Fitting a nanobody to a RanGAP surface

A site that mixes aromatic rings with charged side chains asks a binder to cover nonpolar surface while leaving the polar groups beside it with partners or access to water. The Ran GTPase-activating protein (RanGAP) of Fuerstiella marisgermanici poses this problem. All structures here are modelled, and every effect on binding comes from calculation rather than experiment.

Target sequence: MRWPWGEGGLNCVQAMPALEMLYLDNSQISDESFSEFAANCSSSNPKLSAVFLENCAITDASKAALLQLVQHPSMSKLRLTGTKISRAVFEELFAAAPELSFSYGIGGGAEE

Starting nanobody: EVQLVESGGGLVQAGGSLRLSCVASGITSDDYMLAWYRQPPGNERDWVATIWSDLVKYADSVKGRFTVSRDNAKNTLYLQMNSLEPEDTATYYCWDPDTEIWGQGTLVTVSS

Structure prediction before any mutation:
Amino acid sequence: MRWPWGEGGLNCVQAMPALEMLYLDNSQISDESFSEFAANCSSSNPKLSAVFLENCAITDASKAALLQLVQHPSMSKLRLTGTKISRAVFEELFAAAPELSFSYGIGGGAEE
Amino acid sequence: EVQLVESGGGLVQAGGSLRLSCVASGITSDDYMLAWYRQPPGNERDWVATIWSDLVKYADSVKGRFTVSRDNAKNTLYLQMNSLEPEDTATYYCWDPDTEIWGQGTLVTVSS
């Protein structure tokens, strides 16, 4: 089964209105599953404040989803180290939500 | 490993200036993200500024008065604080969002 969040990726999260932190580190979440989650999270997860995507294979195809996520009213932390997100996309995220606590793949991520 | 050591805190009169330093060992990239936070006495830690690459974002409360810079040859992050106000009194922390490591903090007291 996928890392702790059942079959179908993130569908189970929609039934968690009290969720504050979503840990997806090292998961195989696709751009499609992430985009579906992001489109619903402001209504389904109104208290969500932190999303951890370290070492996930999401790409620049998730740009729109990431921009939606950083505009979530409760969002304070987004961890992107080790993803396939380009520097250019991250610059847009950084500019759009400067108060969020970000991480981004600058050599310090999933070190062993 | 990342280690963060703040220094430069002290007592200064309102309207004065102070420069804080954060020596960051274990960081090897110009693109490494670092942040300044501060914790006023009896309050939560508040975000002050974040630097990533050559981009810096500031909290509204310090914008125009505080300047962040970095000397990569010395692995040192600076916080230049001008036009200090009593409300700037706090313990100032350097924070690495990638490893989630905090420095020990340096106390700044602004007297009127």

Numbering runs sequentially along each chain, without an antibody scheme. In the starting model, the binder's CDR1 and CDR2 loops meet a target helix bearing Arg87, Phe90, Glu91 and Phe94, while CDR3 reaches Lys77 and Arg79 on a target strand. Each candidate is made from the best design so far and compared with it.

The first candidate carries p.Asp98Ile in CDR3, and predicted binding is reduced. Binder Asp98 hydrogen-bonds to target Thr81 and, through its backbone, to target Arg79. The variant cannot be placed reliably, but a branched hydrocarbon plausibly suits this polar spot poorly. The aspartate stays.

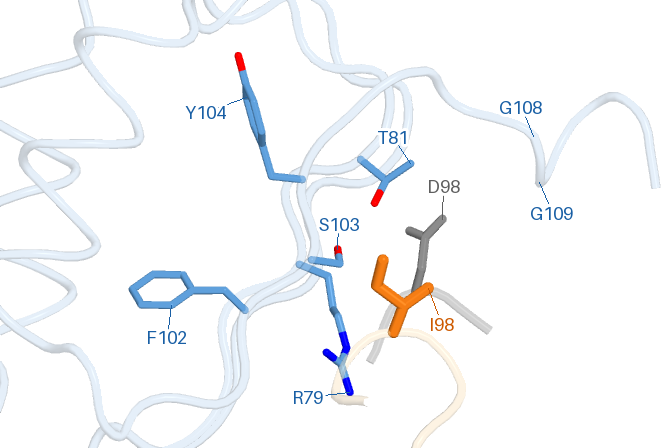
The p.Asp98Ile edit, with the old side chain in gray, the new one in orange, and target residues including Arg79, Thr81 and Ser103 in blue. Throughout, dashed lines are the polar contacts of just the one model drawn; the text goes by what most predictions agree on, which may be fewer bonds.

In CDR2, p.Lys57Ile is computed to be unfavorable. Binder Lys57 rests against target Phe94 and Pro98, a reminder that lysine has a long nonpolar stem. Isoleucine may lack the reach to replace it, although its position is uncertain.

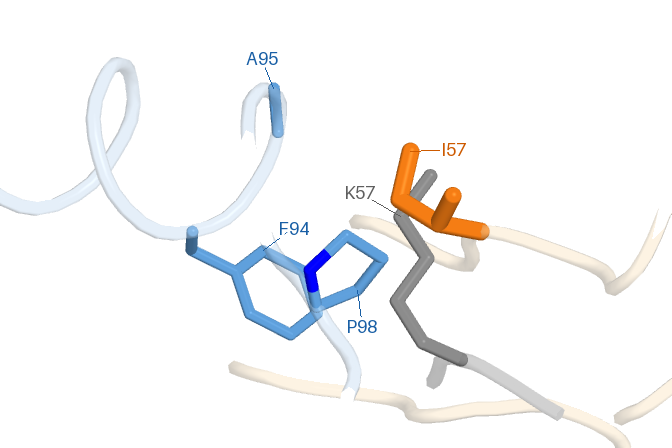
The p.Lys57Ile edit beside target Phe94, Ala95 and Pro98.

Pairing p.Trp52Ala with p.Ser53Tyr in CDR2 leaves predicted binding essentially unchanged. Binder Trp52 spans target Arg87, Phe90, Glu91, Phe94 and Tyr104, whereas alanine reaches only the phenylalanines. Binder Tyr53 gives up serine's hydrogen bond to target Arg87 but lies against Arg87, Phe90 and Tyr104, perhaps compensating for the missing ring. The binder shifts, and its Asp54 replaces its Asp31 in a salt bridge to target Arg87. Neither edit is kept.

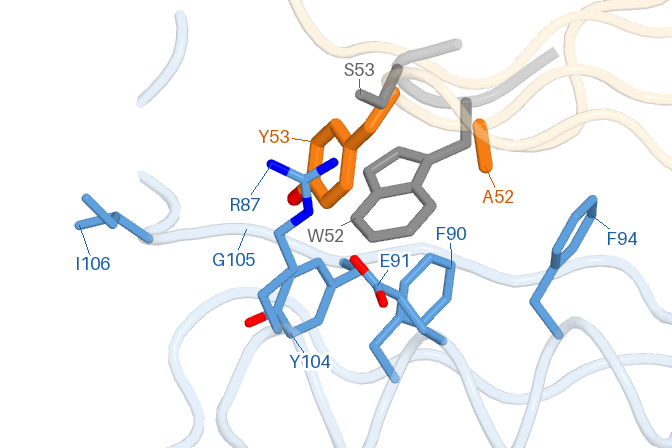
The p.Trp52Ala and p.Ser53Tyr edits with target Arg87, Phe90, Phe94 and Tyr104.

With p.Thr99Asn and p.Glu100Arg in CDR3, predicted binding is greatly reduced. Binder Thr99 has no consistent partner, but Glu100 forms salt bridges with target Lys77 and Arg79. Arginine would bring like charges together, a reasonable explanation, though the edits are not separated and no dependable complex emerges.

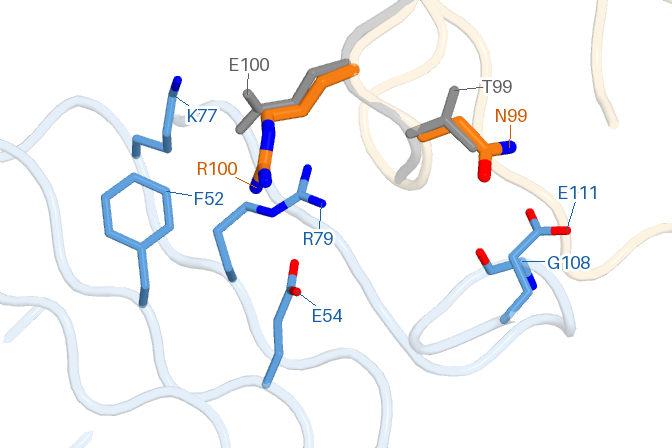
The p.Glu100Arg and p.Thr99Asn edits, overlaid on the earlier pose near target Lys77 and Arg79.

The combination of p.Tyr32Ile, p.Leu55Val and p.Glu100Leu is computed to be strongly unfavorable. Binder Tyr32 in CDR1 makes no steady contact, while Leu55 in CDR2 touches target Phe94. Valine shortens that side chain, and leucine at binder position 100 cannot form salt bridges. Either loss could matter, but the new arrangement is unresolved.

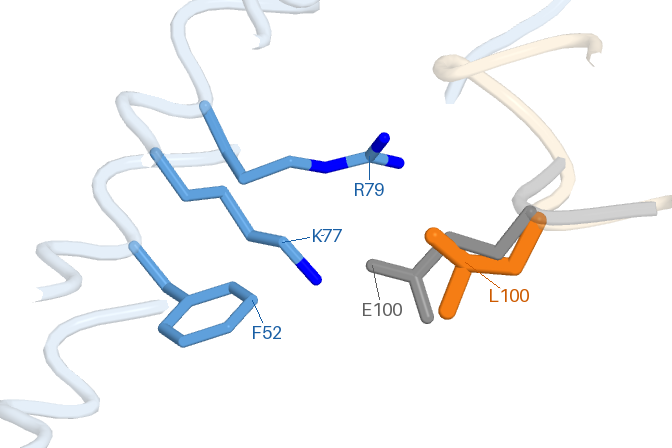
The p.Glu100Leu edit, overlaid on the earlier pose near target Lys77 and Arg79.

A candidate with p.Trp52Pro, p.Pro97Thr and p.Thr99Ile shows sharply reduced predicted binding. It removes the large ring facing the target helix and alters binder Pro97, whose backbone hydrogen-bonds to target Arg79. Adding one proline and removing another may also reshape both loops, though no trustworthy pose is available to show this.

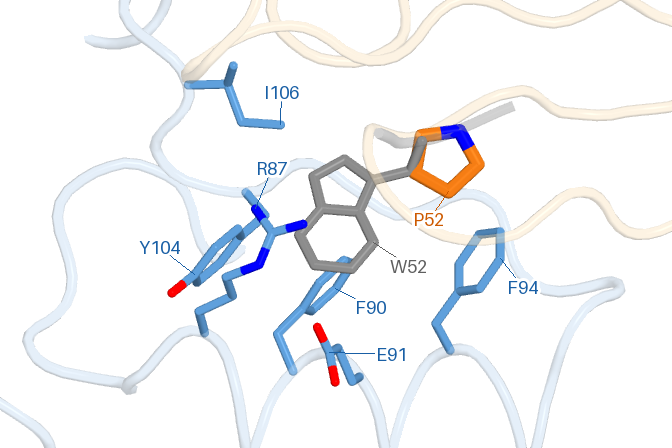
The p.Trp52Pro edit, set on the earlier pose with target Arg87, Phe90, Phe94 and Tyr104.

Together, p.Met33Phe, p.Trp52Val and p.Lys57Asn greatly reduce predicted binding. Binder Met33 in CDR1 nestles against target Phe90, Phe94 and Phe102, and binder Trp52 and Lys57 also touch that Phe94. The smaller valine and asparagine may leave this patch poorly covered. With the placement uncertain, no single edit can be blamed.

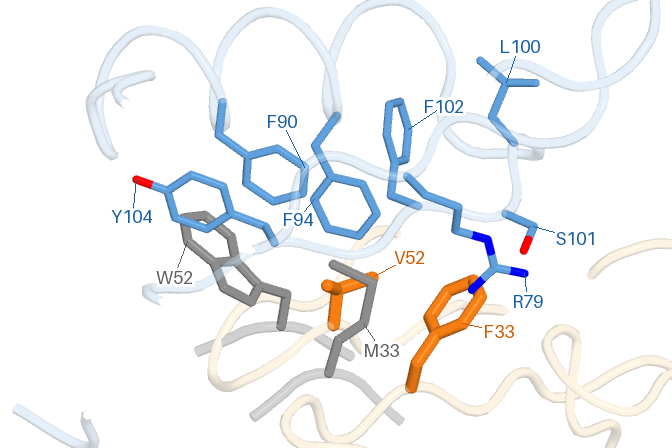
The p.Trp52Val and p.Met33Phe edits among target Phe90, Phe94, Phe102 and Tyr104.

Combining p.Asp31Gln, p.Trp52Asp and p.Asp98Ile is computed to be highly unfavorable. Binder position 31 loses the charge that pairs with target Arg87, position 52 offers a carboxylate to aromatic rings, and position 98 repeats an edit that was unfavorable alone. All could contribute, but the new contacts cannot be assigned.

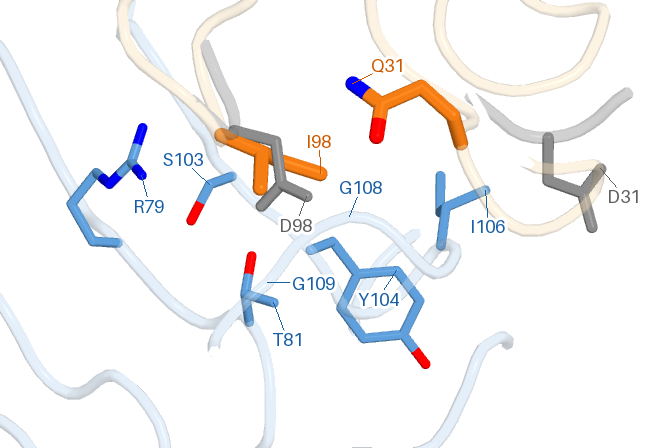
The p.Asp98Ile and p.Asp31Gln edits, set on the earlier pose with target Arg79, Thr81 and Ile106.

With p.Ser53Asn, p.Lys57Tyr and p.Trp95Ser, predicted binding is improved. Binder Tyr57 keeps the contacts with target Phe94 and Pro98 and adds Ala95, so its ring may cover the helix end better than lysine or isoleucine. Binder Asn53 only grazes target Arg87, and Ser95 in CDR3 gives up tryptophan's contact with target Ser101.

The pose also shifts. Binder Asp98 trades its hydrogen bond to target Thr81 for a salt bridge with Arg79 and contact with Ser103, while binder Met33 leaves target Phe94. The gain belongs to the set, and all three edits are carried forward.

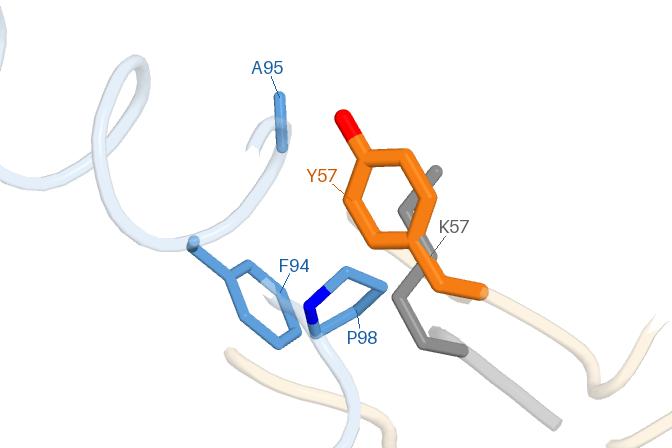
The p.Lys57Tyr edit beside target Phe94, Ala95 and Pro98.

Adding p.Met33Phe and p.Asp98Ser is computed to be favorable. Binder Phe33 meets target Phe90 and Phe102 as methionine did, perhaps with a closer fit between rings. Binder Ser98 still touches target Ser103, though this model lacks the salt bridge and backbone hydrogen bond to Arg79. The contacts alone do not explain the gain. Both edits are kept, including one previously seen in an unfavorable combination.

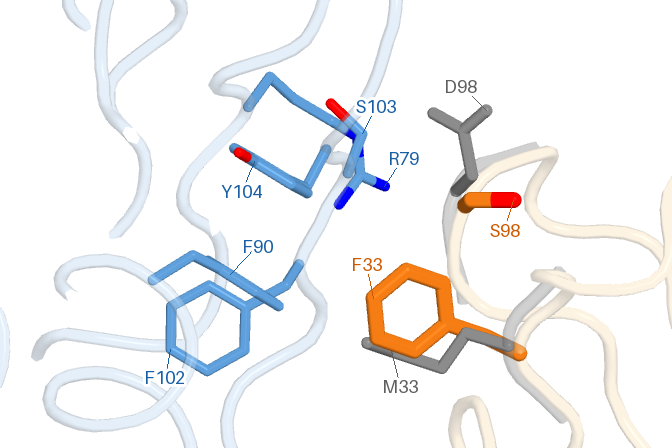
The p.Asp98Ser and p.Met33Phe edits with target Arg79, Phe90, Phe102 and Ser103.

After p.Phe33Leu and p.Trp52His, predicted binding is greatly reduced. Both original binder rings press on target Phe90 and its aromatic neighbors. Leucine lacks a flat face, and histidine is smaller and more polar than tryptophan, so poorer nonpolar packing is plausible, although the variant has no well-defined pose.

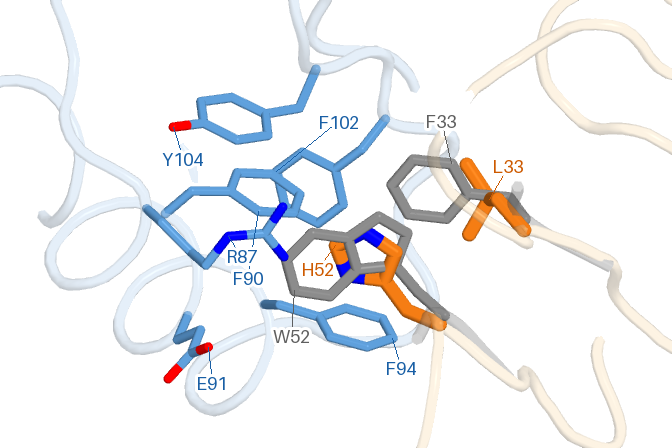
The p.Trp52His and p.Phe33Leu edits, overlaid on the earlier pose near target Phe90, Phe94 and Phe102.

The edits p.Asp31Val, p.Pro97Asp and p.Glu100Pro are computed to be strongly unfavorable together. They remove the binder acids that pair with target Arg87, Lys77 and Arg79, and replace a proline that contacts target Arg79 and Ser101. Lost charge pairing or a distorted CDR3 could be responsible, but the model is too uncertain to say.

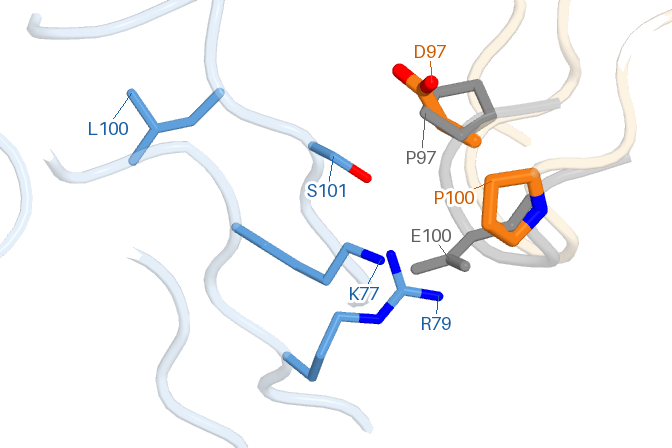
The p.Pro97Asp and p.Glu100Pro edits with target Lys77, Arg79 and Ser101.

On its own, p.Trp52Phe improves predicted binding. The smaller ring retains tryptophan's contacts with target Arg87, Phe90, Glu91, Phe94 and Tyr104. Elsewhere, binder Ser98 gains a hydrogen bond to the backbone of target Tyr104, while binder Pro97 loses contact with target Ser101. Phenylalanine may cover the same patch while letting CDR3 settle differently. This candidate becomes the best design so far.

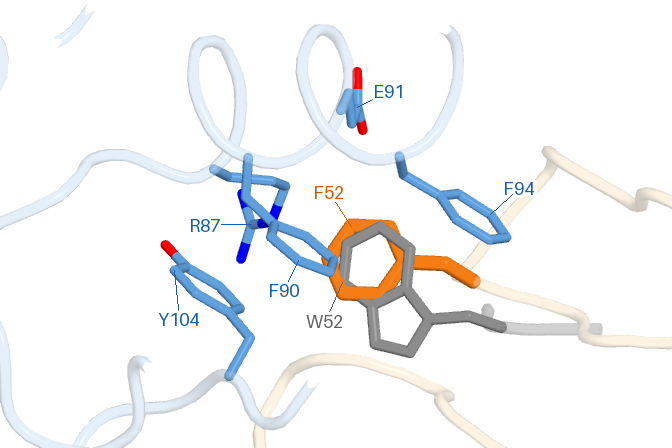
The p.Trp52Phe edit among target Arg87, Phe90, Glu91, Phe94 and Tyr104.

For p.Phe33Lys with p.Ser98Gly, predicted binding is sharply reduced. In the best design so far, binder Phe33 touches target Phe90, Phe102 and Ser103, and binder Ser98 engages target Arg79, Ser103 and Tyr104. Lysine would put a charge among rings, while glycine removes a hydroxyl and may loosen the loop. Neither idea can be checked without a reliable pose.

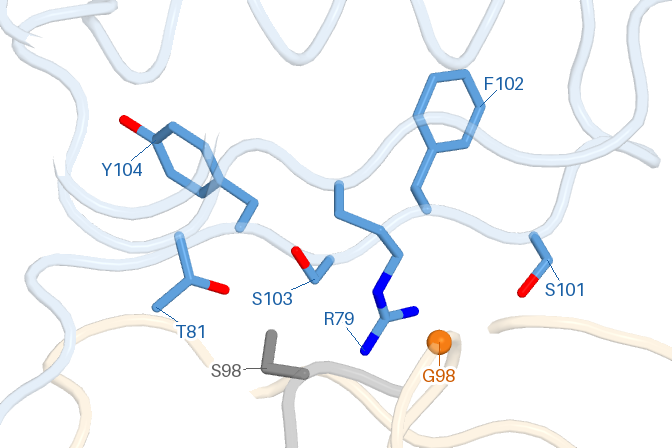
The p.Ser98Gly edit, set on the earlier pose with target Arg79, Ser103 and Tyr104.

The single edit p.Pro97Asp leaves predicted binding about the same. Binder Asp97 preserves the hydrogen bond to target Arg79, which uses the backbone and so need not depend on proline. This suggests that the earlier loss involving p.Pro97Asp owed more to its companion edits. Proline is retained.

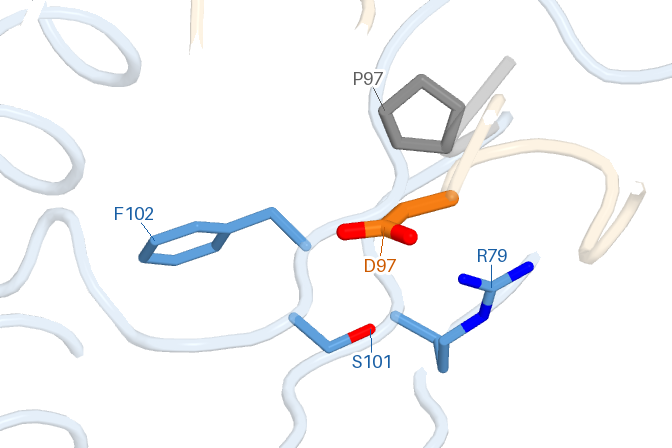
The p.Pro97Asp edit beside target Arg79, Ser101 and Phe102.

Introducing p.Phe33Leu, p.Phe52Val and p.Tyr57Ile is computed to be highly unfavorable. These binder rings cover a target surface running from Phe102 and Phe90 to Phe94 and Pro98. The replacements are all hydrophobic, yet no convincing complex results, suggesting that shape and reach matter as well as nonpolar character.

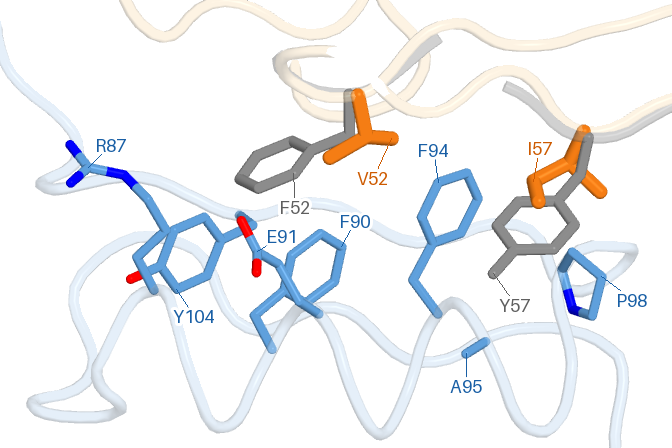
The p.Phe52Val and p.Tyr57Ile edits, overlaid on the earlier pose near target Phe90, Phe94 and Pro98.

With p.Pro97Tyr alone, predicted binding is greatly reduced. Binder Tyr97 keeps the backbone hydrogen bond to target Arg79 and adds contact with Ser101, while binder Ser98 loses its packing against target Ser103. These small changes do not readily explain so large a drop. Since aspartate is tolerated here, the ring's bulk may be the difficulty.

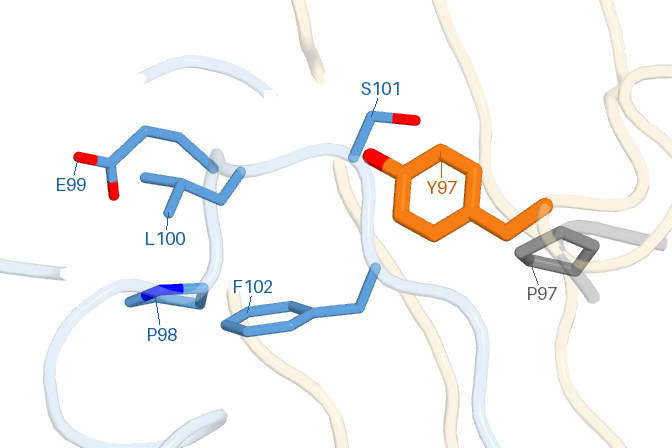
The p.Pro97Tyr edit near target Glu99, Leu100, Ser101 and Phe102.

The pair p.Phe52Asp and p.Glu100Trp is computed to be strongly unfavorable. An acid replaces the binder ring facing target Phe90, Glu91 and Phe94, and a ring replaces the acid paired with target Arg79. Both regions probably receive mismatched chemistry, though the binder's placement is undetermined.

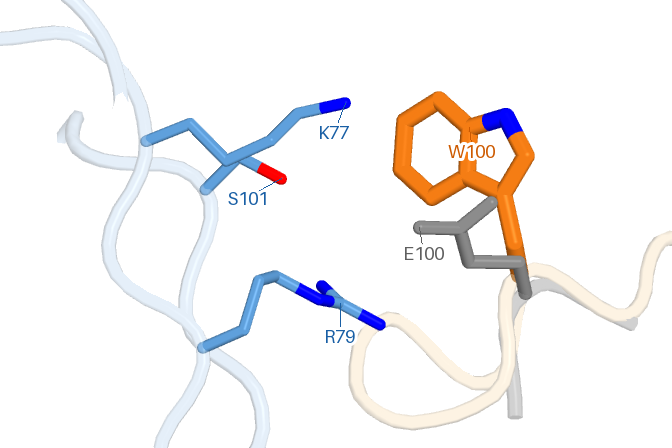
The p.Glu100Trp edit, set on the earlier pose with target Lys77, Arg79 and Ser101.

The best design overall carries p.Met33Phe, p.Trp52Phe, p.Ser53Asn, p.Lys57Tyr, p.Trp95Ser and p.Asp98Ser. Its predicted binding is greatly improved over the start, and its interface is modelled with moderate confidence.

Final nanobody: EVQLVESGGGLVQAGGSLRLSCVASGITSDDYFLAWYRQPPGNERDWVATIFNDLVYYADSVKGRFTVSRDNAKNTLYLQMNSLEPEDTATYYCSDPSTEIWGQGTLVTVSS

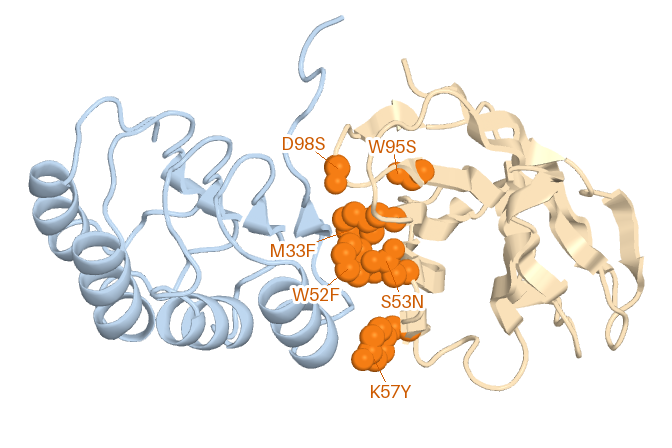
The whole final complex, with the target in pale blue, the binder in pale orange and side chains that differ from the start as orange spheres.

For this target, the predictions favor an aromatic center with polar flanks. Binder Phe33 meets target Phe90 and Phe102, binder Phe52 lies across the helix and target Tyr104, and binder Tyr57 covers target Phe94, Ala95 and Pro98. Of these, only the benefit of Phe52 is isolated by a single edit. Binder Trp47, Thr50 and Leu55 complete the packing.

On the flanks, the favored designs keep acids at binder positions 31 and 100, facing target Arg87 and Arg79, although these are only ever replaced alongside other edits. Binder position 98 appears to suit a small polar side chain such as serine, and position 97 accepts proline or aspartate while its backbone holds target Arg79. The predictions argue against tyrosine at binder position 97, isoleucine at 57 or 98, and combinations that remove the flanking acids or swap the central rings for charged or small aliphatic side chains without another ring to compensate.